Fitting a minibinder to an ArsR-type helix-turn-helix domain

The site on this target, an HTH arsR-type domain-containing protein from Gemmatimonadota, is a mostly helical surface where small nonpolar side chains lie among glutamines and positive charges. A binder has to cover the nonpolar patches while offering partners to the polar groups it takes away from water.

Target sequence: MPNTHLVRAIEPAALARAADIIKLLGHAERLKIVEVLENNAATVTEIQDALDLPQAIVSQHLAKMRGCDIVAARRDGNHVYYRIVEPKVHHILNCIRHCDT

Starting binder, 67 residues: SEVAEKFAELKEENPKGAYVALQHLRVVFPGDEVDDEELAGLIDEFGSMSEEELEDFLEQFERDFLN

The two are predicted to dock like this:
């Protein structure tokens, strides 16, 4: 039998998913992008303007995050909007904001 | 279309920029629509890059998506 009373065991699939999320968000620019998206969906241009980043770089980050199911894209009229679809991102941002000294 | 004409002009003026733009679009937006304003902006952005900037971008892009 595993000796699980000494650790708070996390389900293997949940642990693997969390590792993927943490690895992907281990990039300052991607953290800034999810911070922009936290309360509102946004287009590439809106993210670019908010962060003063090249459009190609923003598009590349969004594609990586979309491939990991962190964000999703949706066309609305003539524009494509991105939004966060991974709930753990909100928890990660809250943790960062509320770290005590 | 205006976007197609911009891309054709890019191929003539900066062939490496056009190549990198094509690789970017095929991977970054597979099957999803990109609005024409964003497409035009990407074409302009890749068109303004030097060869060194394009090589650096392509190297990073290959690391992110092709390896």
């Amino acid at each position: 039998m595993p000796n699980t009373h000494l650790v708070r065991a996390i389900e293997p699939a949940a642990l693997a998913r969390a590792a993927d999320i943490i690895k992907l968000l281990g990039h300052a620019e991607r953290l800034k992008i999810v911070e922009v998206l936290e309360n509102n969906a946004a287009t590439v241009t809106e993210i670019q303007d908010a962060l003063d980043l090249p459009q190609a770089i923003v598009s590349q980050h969004l594609a990586k995050m979309r491939g990991c199911d962190i964000v999703a894209a949706r066309r609305d009229g003539n524009h494509v909007y991105y939004r966060i679809v991974e709930p753990k991102v909100h928890h990660i941002l809250n943790c960062i904001r509320h770290c005590d000294t | 279309s205006e976007v197609a004409e911009k891309f054709a002009e890019l191929k003539e003026e900066n062939p490496k920029g056009a190549y990198v733009a094509l690789q970017h679009l095929r991977v970054v937006f597979p099957g999803d629509e990109v609005d024409d304003e964003e497409l035009a902006g990407l074409i302009d952005e890749f068109g303004s890059m030097s060869e060194e900037e394009l090589e650096d971008f392509l190297e990073q892009f290959e690391r992110d998506f092709l390896n």

All the structures and binding effects described here come from calculation, and none has been measured. Each step mutates the parent, the best design so far, and the mutations are carried forward only if the variant ranks higher.

What happens with E to T at both positions 38 and 45? In the binder's third helix, E38 hydrogen bonds with the target's V44 and Q55, while E45 lies against P54 and bonds to the backbone of Q55 and A56. Predicted affinity falls sharply, and no reliable complex emerges. Threonine is probably too short to replace these bonds, though either mutation could be responsible.

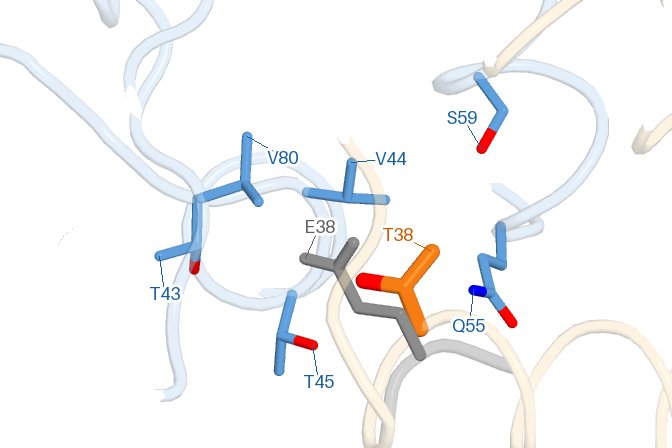
E to T at position 38 near the target's V44, Q55 and S59, with the old side chain gray, the new one orange and target residues blue. Dashes in these pictures mark polar contacts in a single prediction; some don't hold up in repeat predictions, and the text doesn't count them.

How does the binder fare with E to K at position 9 and H to Y at position 24? E9 has no lasting target contact, and H24, in the second helix, rests on the target's A56 and Q60. The variant ranks far higher and becomes the parent. Y24 keeps those contacts and adds hydrogen bonds to the backbone of both residues. The binder's Q60 and F61 also engage the target's Q60, although a salt bridge from D64 to the target's K64 is lost. K9 makes no steady contact, so tyrosine's longer reach is the likelier cause, but it is not tested alone.

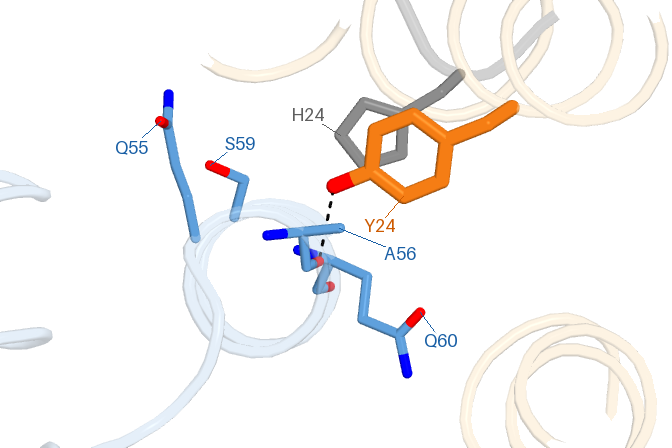
H to Y at position 24, with the target's A56, S59 and Q60.

What comes of D to A at position 35 and L to A at position 39? The loop residue D35 only grazes the target's R75, N78, H79 and V80, and L39 has no steady contact. The calculation favors the pair, which joins the parent. A35 still brushes R75 and V80, and A39 stays clear, so the contacts do not explain the gain.

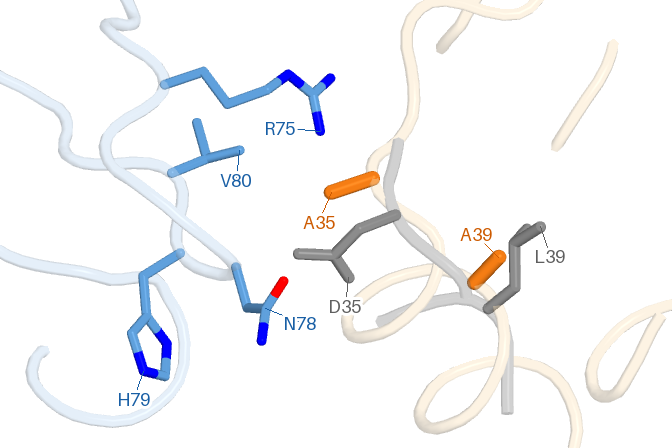
D to A at position 35 and L to A at position 39, with the target's R75, N78, H79 and V80.

What about E to Y at position 45 with F to Q at position 65? E45 bonds to the target's backbone at Q55 and A56, and F65, in the fourth helix, covers the target's Q60, A63 and K64. This variant ranks far lower and has no dependable placement. Losing a carboxylate suited to backbone NH groups could account for that, as could losing a nonpolar cover.

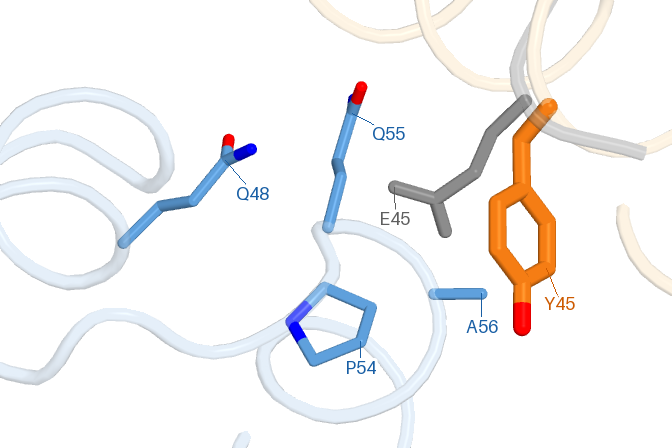
E to Y at position 45, with the target's P54, Q55 and A56.

How do Y to M at position 24 and D to N at position 64 compare with the parent? Y24 bonds to the backbone of the target's A56 and Q60. D64 bonds with the target's H27 and R30 but sits near the like charge of E29. The calculation strongly disfavors the pair and cannot settle on a bound structure. Methionine lacks the hydroxyl and asparagine the charge, and either might matter.

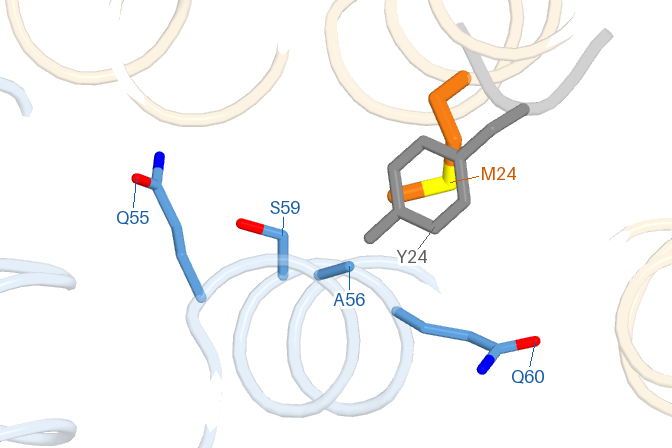
Y to M at position 24, with the target's A56, S59 and Q60.

What follows from Y to N at position 24 and E to K at position 37? Y24 lies on the target's A56 and Q60, and E37 hydrogen bonds to its H79. Predicted affinity drops steeply, leaving the binding geometry uncertain. Asparagine can form hydrogen bonds but probably cannot reach as far as tyrosine, and the charge reversal may add to the loss.

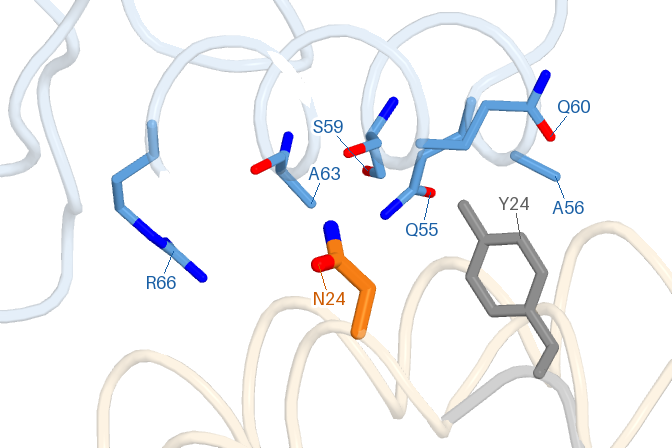
Y to N at position 24, overlaid on the parent's pose, with the target's A56, Q60 and A63.

What is the effect of L to A at position 42 and F to L at position 65? L42 sits against the target's Q55 and A56, and F65 against its Q60, A63 and K64. The design ranks much lower, without a trustworthy docking. Both mutations shrink nonpolar side chains, which plausibly leaves gaps.

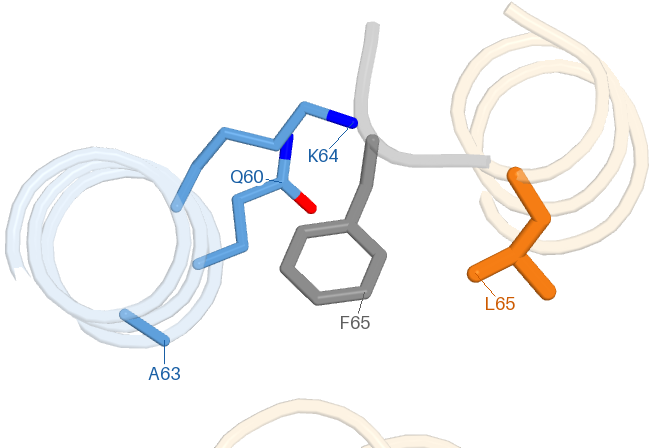
F to L at position 65, overlaid on the parent's pose, with the target's Q60, A63 and K64.

Where do V to S at position 28 and G to L at position 41 lead? V28 lightly touches the target's S59, Q60, A63 and R66, and G41 just brushes its Q55. The pair is heavily disfavored by the calculation, and no clear binding mode remains. Such light contacts explain little, though serine may be too polar or leucine too bulky.

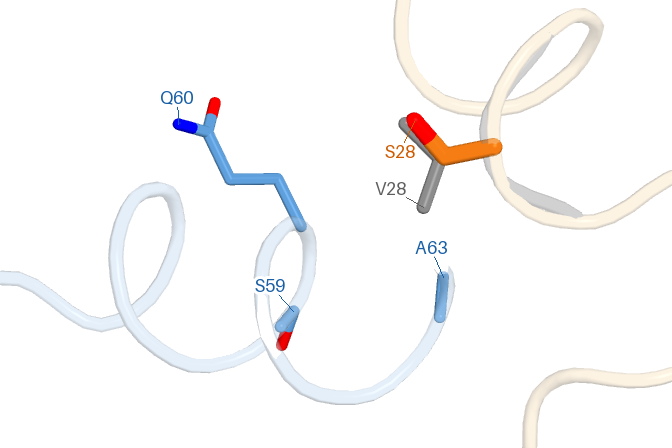
V to S at position 28, overlaid on the parent's pose, with the target's S59, Q60 and A63.

How does the interface respond to E to L at position 33 and E to N at position 37? E33, in a loop, forms a salt bridge with the target's R66, and E37 bonds to its H79. Predicted affinity falls a long way. L33 lies against R66 and A73, while N37 only skims T45 and N78. The binder's V28 and F29 gain contact with the target's S59, but E38 loses its bond there, and contacts with the target's I57 disappear. The new packing apparently does not repay these losses.

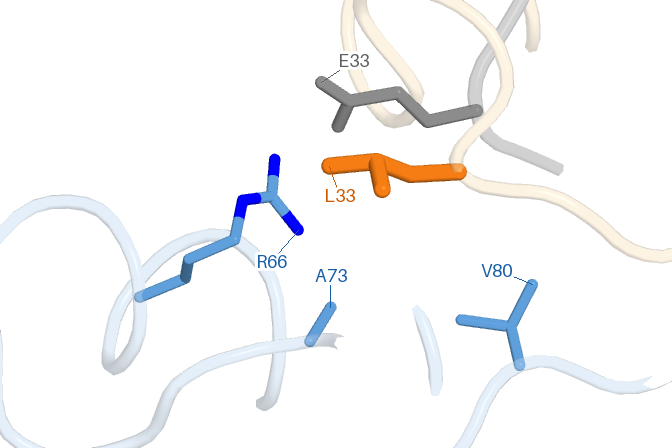
E to L at position 33, with the parent overlaid on the new pose and the target's R66, A73 and V80.

What do Y to L at position 24 and F to Q at position 61 do? Both old rings touch the target's Q60, and Y24 also bonds to the backbone there and at A56. The variant ranks far below the parent and cannot be placed with confidence. Leucine offers neither ring nor hydroxyl, which fits the other replacements of Y24, though each comes with a second mutation.

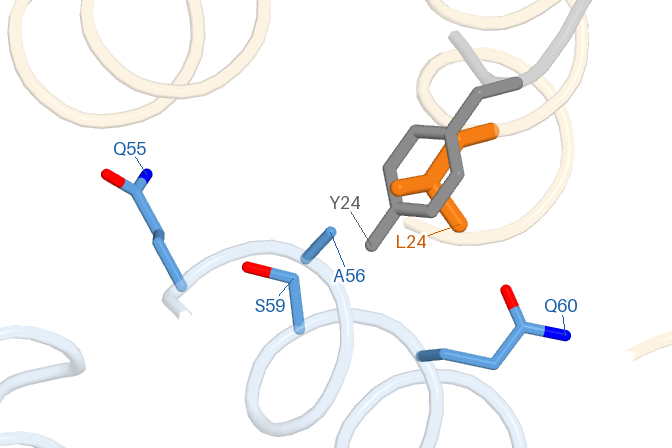
Y to L at position 24, with the target's A56, S59 and Q60.

What results from Y to E at position 19 and F to M at position 65? Y19 has no persistent target contact, whereas F65 spans the target's Q60, A63 and K64. Predicted affinity rises, making this the new parent. E19 stays off the interface, and M65 keeps contact with Q60 and K64. The binder's V28 now meets A63, and D64 trades its bond to H27 for a salt bridge with R30 and a bond to Q60, while Y24 loses its packing against Q60. Long, flexible methionine may let its neighbors settle, but E19 could also contribute.

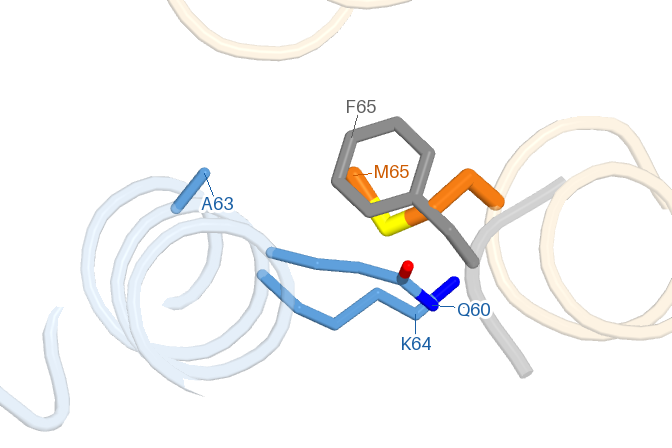
F to M at position 65, with the target's Q60, A63 and K64.

How is E to D at position 38 with D to N at position 64 received? E38 bonds with the target's Q55 and S59, and D64 with its R30, Q60 and K64. The calculation strongly disfavors this variant and finds no convincing complex. The shorter acid may miss S59, and a neutral amide cannot form the salt bridge to R30.

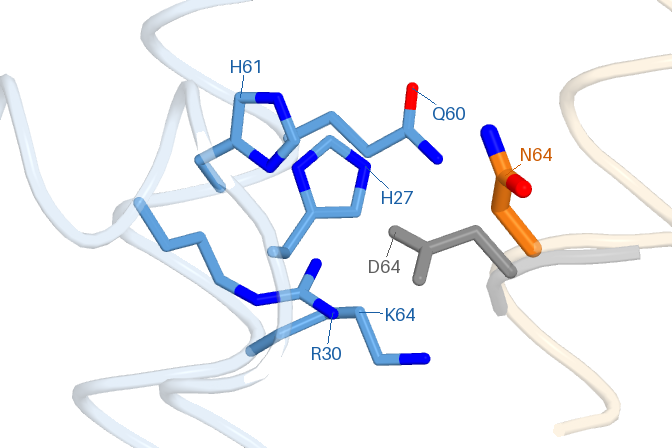
D to N at position 64, with the target's R30, Q60 and K64.

What happens with V to H at position 28 and F to I at position 29? V28 nestles against the target's S59 and A63, its backbone bonding to R66, while F29 grazes S59. The ranking drops far, and the bound arrangement is unresolved. Like serine, histidine may fit poorly where a compact nonpolar group sits, although I29 could share the blame.

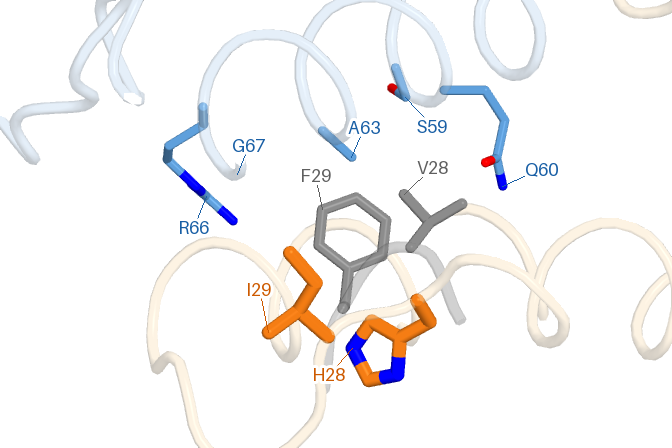
V to H at position 28 and F to I at position 29, with the target's S59, A63 and R66.

What about Q to D at position 60 and N to D at position 67? The binder's Q60 hydrogen bonds with the target's Q60, and the terminal N67 has no steady partner. This variant ranks lower. D60 loses contact, while D67 gains a salt bridge to the target's K64. A charge pair at the exposed chain end is probably worth less than the lost bond.

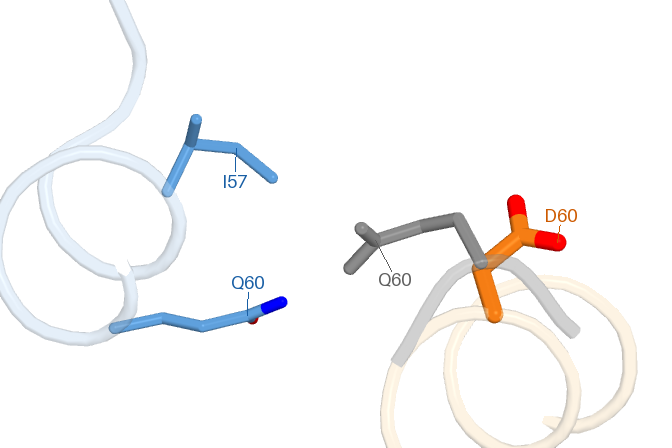
Q to D at position 60, with the target's I57 and Q60.

How do E to S at position 45 and D to Q at position 64 fare? E45 bonds to the target's backbone at Q55 and A56, and D64 pairs with its R30. Predicted affinity falls sharply, with no credible complex. Both replacements are polar but neutral, suggesting that at least one site needs a carboxylate.

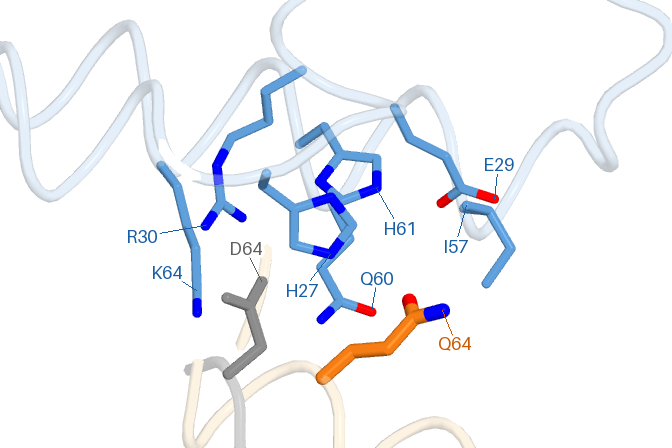
D to Q at position 64, with the target's R30, Q60 and K64.

What comes of L to T at position 42 and M to V at position 65? L42 covers the target's Q55 and A56, and M65 its Q60 and K64. The design ranks much lower and has no well-defined position on the target. Both new side chains are shorter and branch next to the backbone, which may cost packing and helix stability.

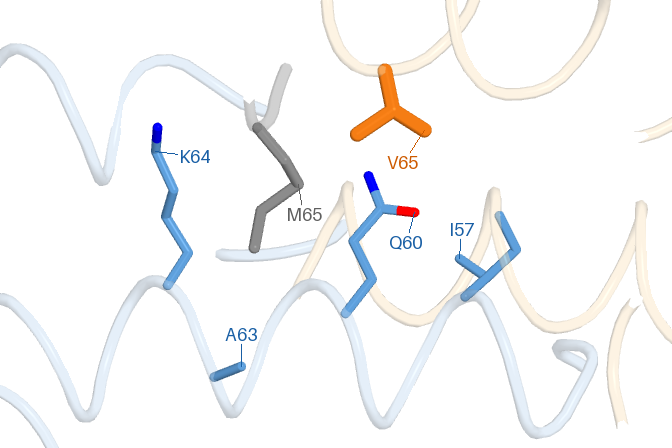
M to V at position 65, overlaid on the parent's pose, with the target's Q60, A63 and K64.

What is the effect of D to E at position 64 and M to I at position 65? D64 engages the target's R30, Q60 and K64, and M65 rests on the latter two. The pair is strongly disfavored by the calculation. I65 retains methionine's partners, but E64 keeps only its backbone bond to K64. The binder's V28 and F61 also lose contacts, although E37 regains its bond to H79. Charge alone seems insufficient at position 64, though isoleucine may contribute to the loss.

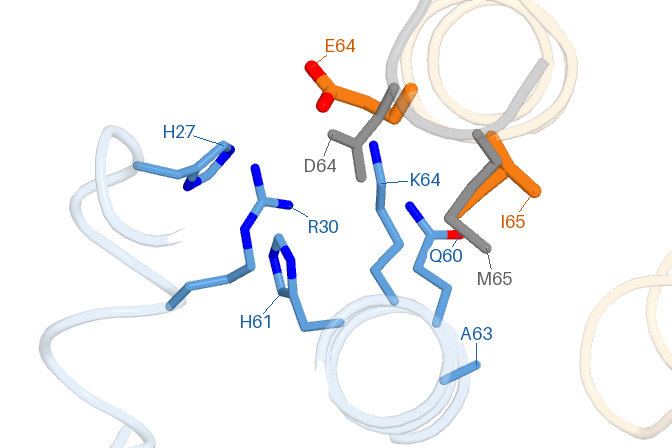
D to E at position 64 and M to I at position 65, with the target's R30, Q60 and K64.

The best design carries K9, E19, Y24, A35, A39 and M65. It ranks far higher than the start, and its interface is predicted with confidence.

Final binder: SEVAEKFAKLKEENPKGAEVALQYLRVVFPGDEVADEEAAGLIDEFGSMSEEELEDFLEQFERDMLN

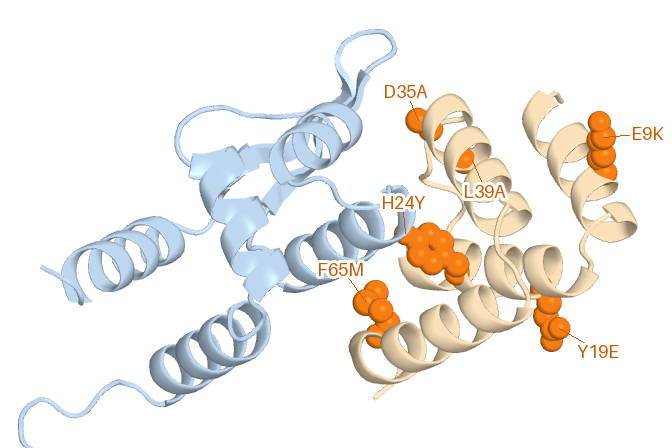
The final complex, with the target pale blue, the binder pale orange and side chains that differ from the start as orange spheres.

For this target, the predictions favor a binder centered on the stretch from P54 to R66. Tyrosine at binder position 24 and glutamate at 45 bond to the target's backbone, while glutamate at 38 reaches S59. Nonpolar L42, F46 and F57 surround the target's A56, and a compact valine at 28 fits against S59 and A63. Glutamine at 60, phenylalanine at 61 and methionine at 65 meet the target's Q60, and aspartate at 64 pairs with R30.

The predictions disfavor shortening or neutralizing the interface acids, lengthening D64, replacing Y24 with a nonaromatic residue, shrinking L42, making position 28 polar, or putting a shorter or branched side chain at 65. Because every mutation is tested alongside another, these preferences at single positions remain inferences.